# A nanobody against a MarR-type helix-turn-helix protein

The starting design was a nanobody of 118 residues, directed against an HTH marR-type domain-containing protein from Novosphingobium. Modelling could not place it on the target with any confidence, so it began without a defined interface. All structures and binding effects described here, however plausible, were computed and not measured.

Target sequence, possibly a single domain of the protein: MPRDDLTFRRRSEISDLAFTLLGGRVAARDFLLGPVPDHACTVLEIATGSSIGQAQITSMLWKIAARRVRRYQ

Starting nanobody: QVQLQESGGGLVQAGGSLRLSCAGSGRSLSNFSVAWFRQAPGKEREFVSSINWDGSLKVYRDSVKGRFTIARDNAANAVYLQMNSLKPEDTAVYYCAARDKYTREFYWGQGTQVTVSS

A model of the two together, with the target as the first chain:
Amino acid sequence: MPRDDLTFRRRSEISDLAFTLLGGRVAARDFLLGPVPDHACTVLEIATGSSIGQAQITSMLWKIAARRVRRYQ
Amino acid sequence: QVQLQESGGGLVQAGGSLRLSCAGSGRSLSNFSVAWFRQAPGKEREFVSSINWDGSLKVYRDSVKGRFTIARDNAANAVYLQMNSLKPEDTAVYYCAARDKYTREFYWGQGTQVTVSS
Repeated sequence: MPRDDLTFRRRSEISDLAFTLLGGRVAARDFLLGPVPDHACTVLEIATGSSIGQAQITSMLWKIAARRVRRYQ
Repeated sequence: QVQLQESGGGLVQAGGSLRLSCAGSGRSLSNFSVAWFRQAPGKEREFVSSINWDGSLKVYRDSVKGRFTIARDNAANAVYLQMNSLKPEDTAVYYCAARDKYTREFYWGQGTQVTVSS
């Protein structure tokens, strides 16, 4: 179980990143409260539970954001 | 709008080091979160590392953790990826991507080739 301070910090960090990468509060909430494929927990729970989970969800967010932008510079 | 230019790629022997740069032009990157991706021939593009706009969150894929370091230098308008202890499996075209915190504009660079020989 993560410590309260570390969990709070991780929640804030991943929420801000999701807001930024997914383009708004609703998209970020829907993603973070959604299920993780093949797991019984939410994306937010994975991202806040460990540094490995935070890295996995951060990677996923960047991949989602990149797929939504079909044009390259 | 911003244009992103990667540089610092090349051919290096296994165990060697390279430093990649993602330089912004046209606008400051100070409000951007930046990520590095890489893509080897025949493989999907994969996340390597990211740094948020104020530098407080740095994230690495598991296979590069401890070998790669991401950093930002807002005075130089650039983000760097220091790659140490390079392995042939790190061979790929490396791309930077950036997303503005406020406008949510998203940009890709054109890529820089990294080749690690055994």

Each step made one mutation in the nanobody and compared the result with the parent sequence, meaning the best design up to that point. Residues are numbered sequentially along each chain, without an antibody numbering scheme.

## The CDR2 and CDR3 loops

The first step, L57E in CDR2, was predicted to impair binding. It exchanged a hydrophobic side chain for a negatively charged one, but neither version had a reliable placement, so no contact could explain the result. Leucine stayed.

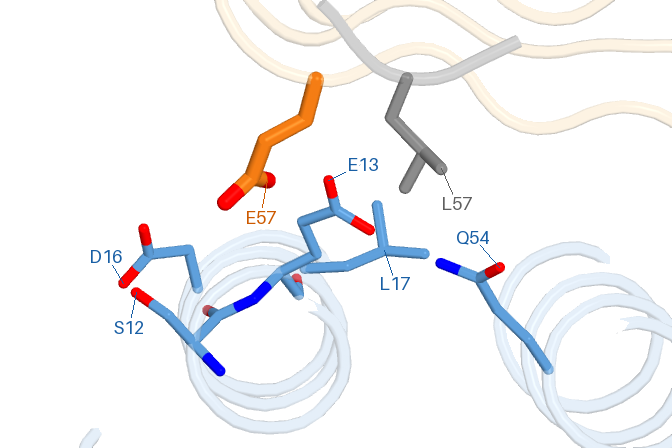
L57E near target E13, D16 and L17, with the old side chain in gray, the new one in orange and the target's residues in blue. In every panel, a dashed line is a polar contact in that particular model; some don't hold up in repeat predictions, and the text doesn't count them.

Per the model, binding after R99K in CDR3 moved sharply upward, and a defined complex emerged. K99 made a hydrogen bond to the backbone of target T20 and lay against T20, L21 and W62. Lysine keeps the positive charge of arginine but has a smaller tip, which may have let its hydrocarbon stem fit among these residues. The variant became the parent sequence.

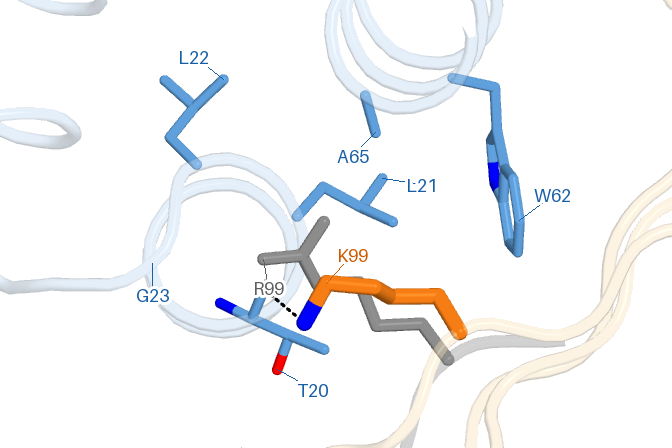
R99K with target T20, L21 and W62.

F106Y, also in CDR3, was worth a look because it greatly impaired predicted binding. F106 had rested on target W62, A65, A66 and V69, a largely nonpolar stretch of helix. Tyrosine adds only a hydroxyl, yet the variant could no longer be placed reliably. The hydroxyl may have lacked room or a polar partner, and phenylalanine was kept.

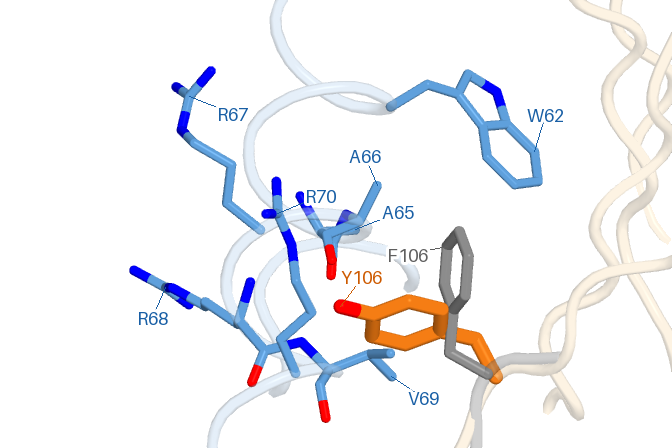
F106Y laid onto the earlier design's pose, beside target W62, A65, A66 and V69.

In comparison to the parent sequence, the binder carrying L57N showed essentially no change in predicted affinity. Leucine had leaned on target E13. Asparagine kept that contact and added a hydrogen bond to the E13 backbone, while nanobody A97 came against target W62. The new bond may only have repaid the cost of taking the amide out of water. The mutation was not adopted.

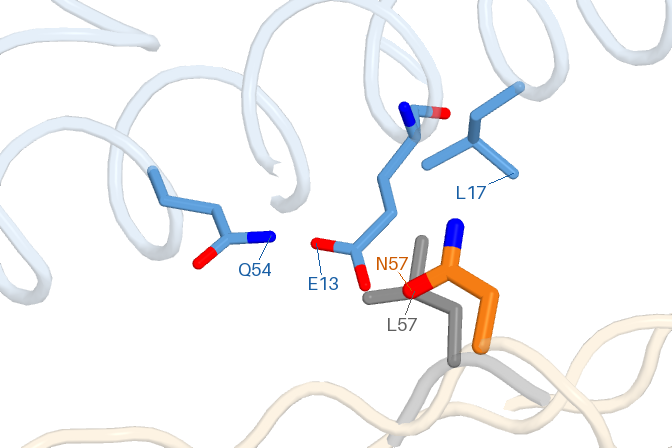
L57N beside target E13, L17 and Q54.

The F106V variant was expected to bind more weakly than the parent sequence, which was retained. With valine in place of the ring, the complex lost its defined arrangement. Valine is hydrophobic but short, and presumably could not span the target surface from W62 to V69.

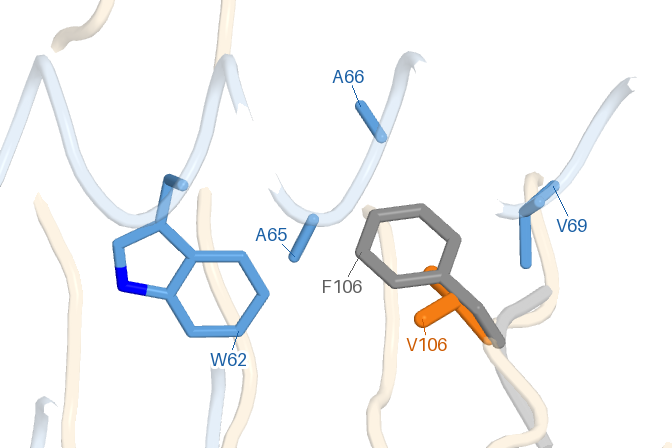
F106V laid onto the earlier design's pose, with target W62, A65, A66 and V69.

When it came to L57S, predicted binding got better. Serine stayed against target E13, as leucine had, and also formed a hydrogen bond with it. Nearby, nanobody V59 gained contact with target Q54. A small hydroxyl is a natural partner for glutamate, and its modest size may have let CDR2 settle closer. L57S joined R99K in the parent sequence.

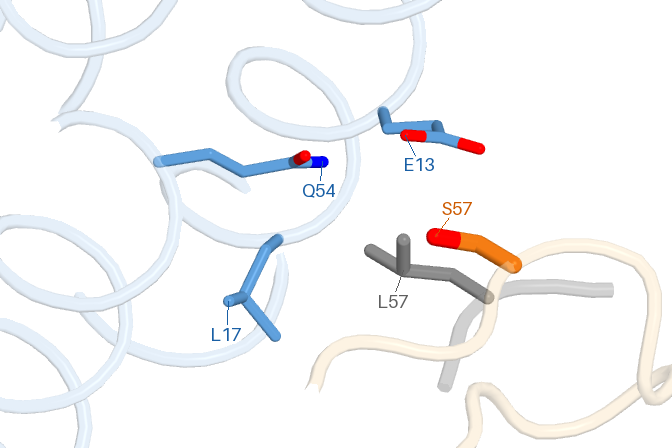
L57S with target E13, L17 and Q54.

## The surface around target T20 and W62

S33L in CDR1 was predicted to improve binding. Serine had touched only target W62, whereas leucine reached both W62 and T20. The larger, nonpolar side chain likely filled space between the tryptophan ring and the threonine, in the region also contacted by nanobody K99. This mutation was carried forward too.

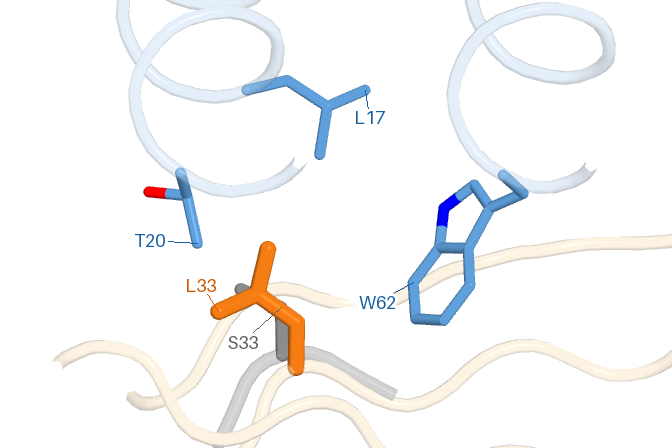
S33L with target L17, T20 and W62.

Per the model, binding after K101R in CDR3 moved neither up nor down. Lysine had only grazed target T20, and arginine did the same. An exchange that preserved the charge apparently mattered little at so marginal a contact, and lysine remained.

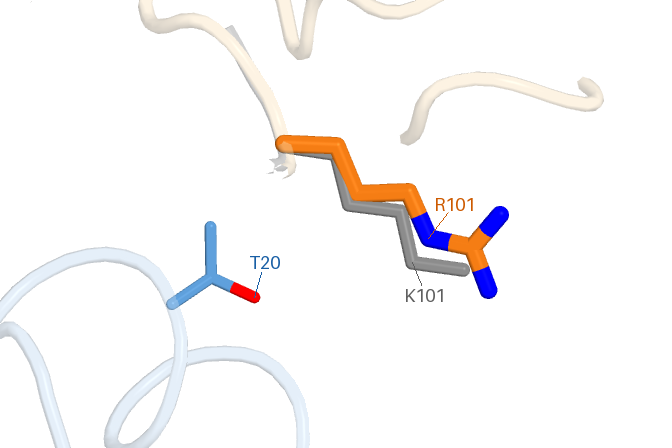
K101R near target T20.

R104G, further along CDR3, merited a look because it impaired predicted binding. Arginine had just brushed target Y72, and glycine made no lasting contact. Elsewhere, nanobody K99 lost its contact with target W62, while nanobody L33 picked up target L17 and L21. Glycine's backbone freedom may have loosened the loop that presents K99, which could matter more than the faint touch on Y72. Arginine was retained.

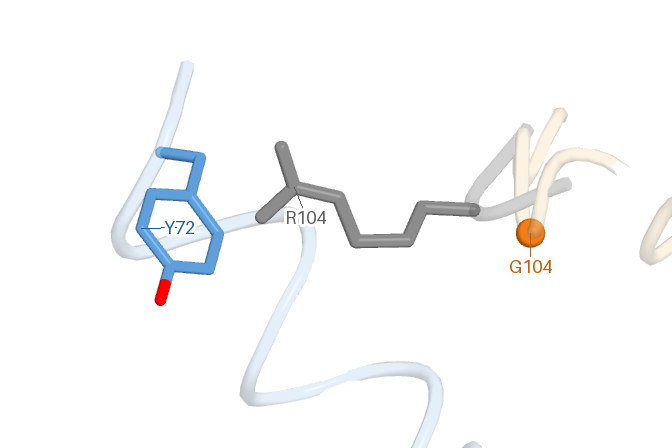
R104G near target Y72.

Compared with the parent sequence, the binder carrying F106I showed a large loss of predicted affinity and was set aside. Isoleucine still met target W62, A65 and A66 but no longer reached V69. Nanobody S50 also came away from target W62, and nanobody W108 from target A66. Nanobody L33 gained target L17 and L21, which did not compensate. The branched side chain seemed to seat the whole binding face differently from the flat ring.

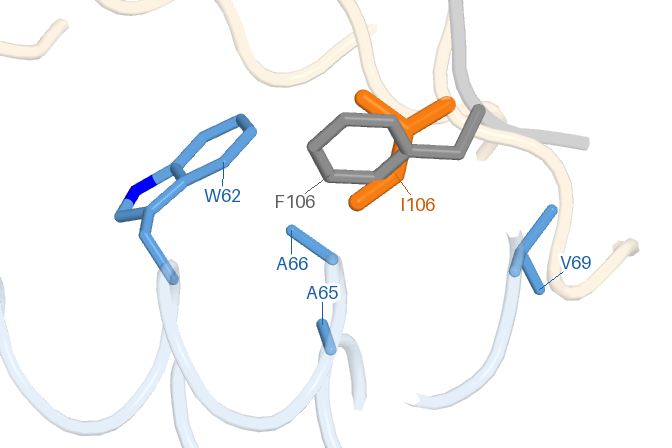
F106I with target W62, A65, A66 and V69.

The V34F variant, altered in CDR1, was expected to bind on par with the parent sequence. Valine and phenylalanine both made only glancing contact with target W62. This position usually faces the core of a nanobody, which may explain why extra bulk added nothing at the interface. Valine stayed.

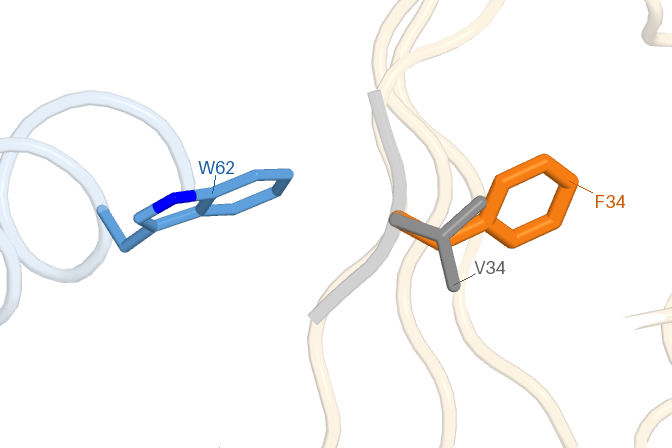
V34F near target W62.

## CDR2 and CDR3 along the target helices

As for S57L, which restored the original residue, predicted binding stayed about where it was. Leucine gave up the hydrogen bond to target E13 but lay against both E13 and L17, and nanobody V59 lost contact with target Q54. Nonpolar contact with L17 may have offset these losses. The earlier advantage of serine thus did not reappear with L33 present, although serine remained in the parent sequence.

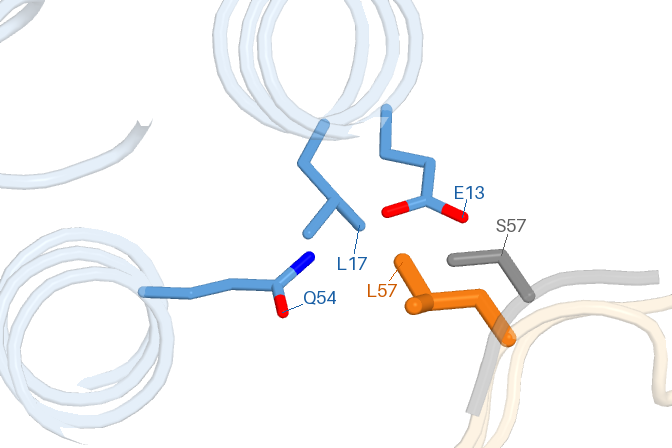
S57L with target E13, L17 and Q54.

F106L was predicted to impair binding severely and was not kept. Where phenylalanine had covered target W62, A65, A66 and V69, leucine left the nanobody without a dependable placement. Since leucine is also strongly hydrophobic, the result suggested that the size and flatness of the ring mattered as well.

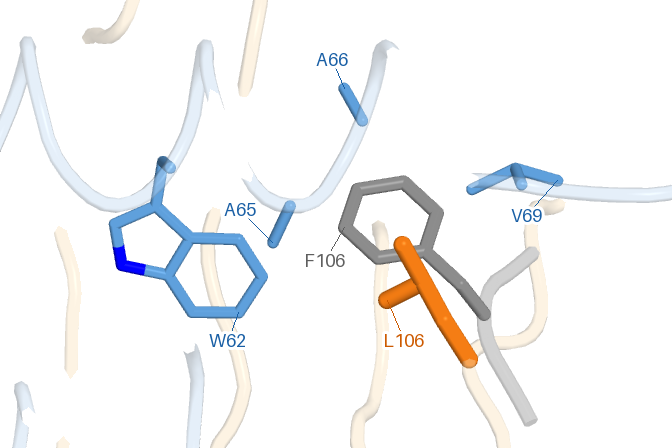
F106L with target W62, A65, A66 and V69.

Per the model, binding after V59P in CDR2 moved steeply downward. Valine had sat against target Q54, A55 and T58, and with proline no convincing complex formed. Proline removes a backbone NH and restricts the chain, so it may have distorted the strand that presented this side chain. Valine was retained.

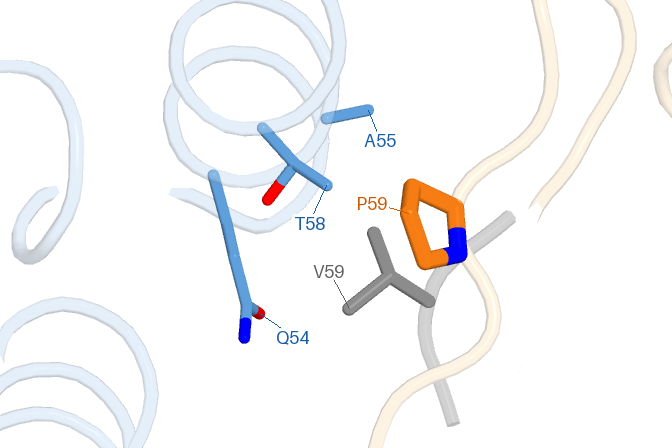
V59P with target Q54, A55 and T58.

R104V deserved a look because it did not appreciably move predicted binding. A faint contact with target Y72 gave way to an equally faint one with target V69. Arginine stayed, but its charge appeared dispensable, which supported the idea that glycine had suffered through flexibility.

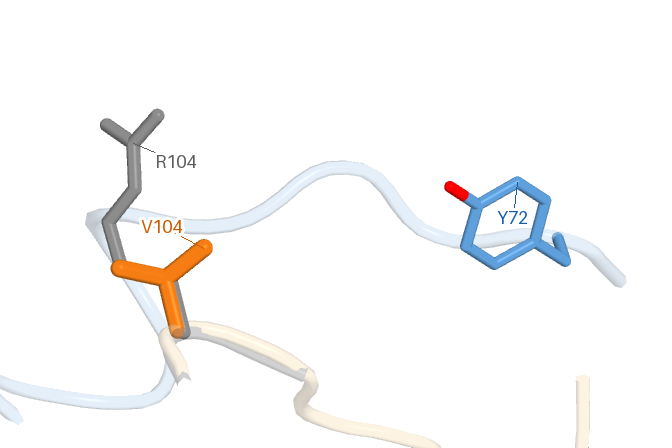
R104V near target Y72.

Relative to the parent sequence, which now included S57 and L33, the binder carrying F106V showed a large loss of predicted affinity. This time the variant could be placed, and valine touched target W62, A65 and A66 while falling short of V69. Nanobody S50 lost target W62. In return, nanobody L33 reached target L17 and L21, and the backbone of nanobody S56 formed a hydrogen bond to target R9. As with isoleucine, gains elsewhere did not seem to replace the ring, so F106 stayed.

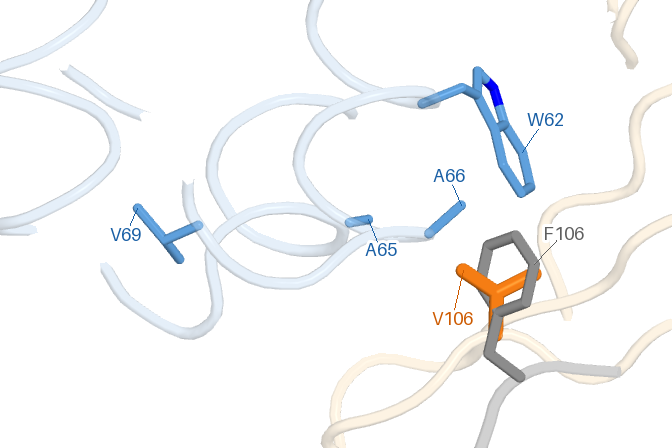
F106V with target W62, A65, A66 and V69.

The V59G variant was expected to bind much more weakly than the parent sequence and was dropped. Valine's contacts with target Q54, A55 and T58 shrank to a slight touch on T58, although nanobody S50 gained a hydrogen bond to target W62. Together with the proline result, this suggested that the position needed both a side chain against the helix and a regular strand beneath it.

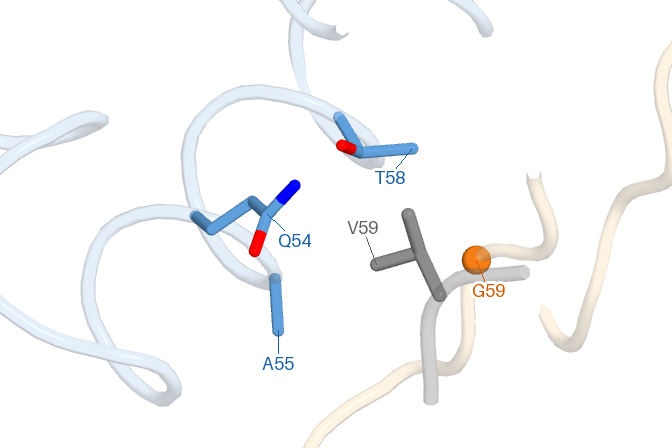
V59G with target Q54, A55 and T58.

When it came to F106N, predicted binding got far worse, and the parent sequence stood. The ring's contacts with target W62, A65, A66 and V69 gave way to an uncertain placement. Asparagine is both smaller and polar, and this surface presumably offered its amide little in exchange for lost water.

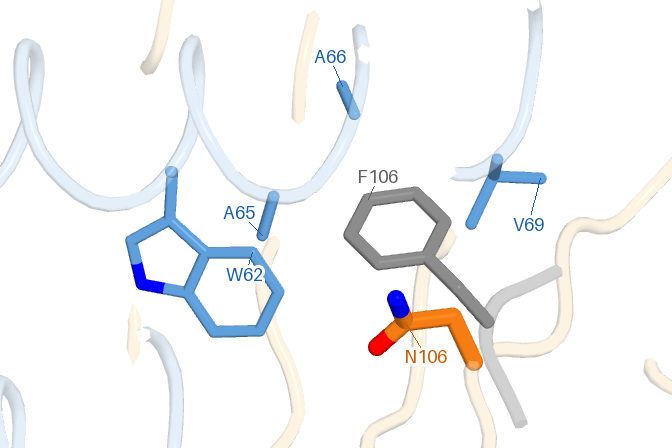
F106N with target W62, A65, A66 and V69.

## The assembled interface

The best design carried S33L, L57S and R99K. It was predicted to bind far better than the starting nanobody, with moderate confidence in the modelled interface.

Final nanobody: QVQLQESGGGLVQAGGSLRLSCAGSGRSLSNFLVAWFRQAPGKEREFVSSINWDGSSKVYRDSVKGRFTIARDNAANAVYLQMNSLKPEDTAVYYCAAKDKYTREFYWGQGTQVTVSS

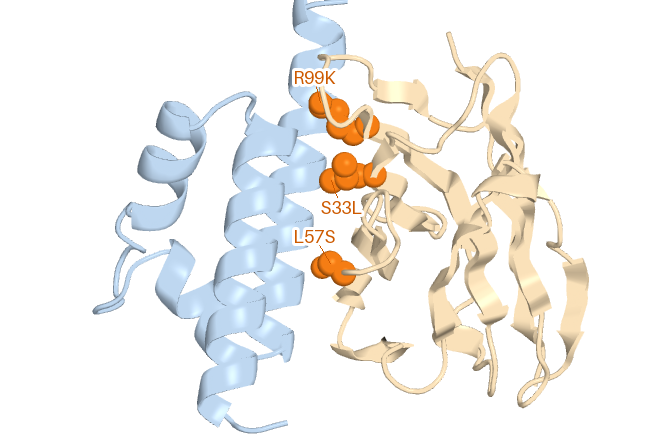
The final complex, with the target in pale blue, the nanobody in pale orange and the side chains that differ from the start as orange spheres.

The modelled interface centred on target W62, which was surrounded by nanobody L33, A35, F37, F47, S50, K99 and F106. The framework took a real share, with F47 also against target T58 and S59, F37 against K63, W108 against A66 and D62 against I52. These framework positions were never varied, so their preferences remained unknown.

The predictions favored phenylalanine at nanobody position 106, covering the target helix from W62 to V69. Every replacement tried there, whether aliphatic, polar or tyrosine, fared worse. They favored lysine over arginine at 99, where the final model showed contact with target L21 and W62 but no longer the hydrogen bond to T20. Position 33 did better with a nonpolar leucine bridging target T20 and W62, and position 59 with valine against target Q54, A55 and T58. Position 57 was more tolerant, with serine hydrogen bonded to target E13 and leucine comparable in the final background, while the substitutions at 34 and 101 made little difference. The predictions argued against glutamate at 57, proline or glycine at 59, glycine at 104 and, most consistently, any departure from phenylalanine at 106.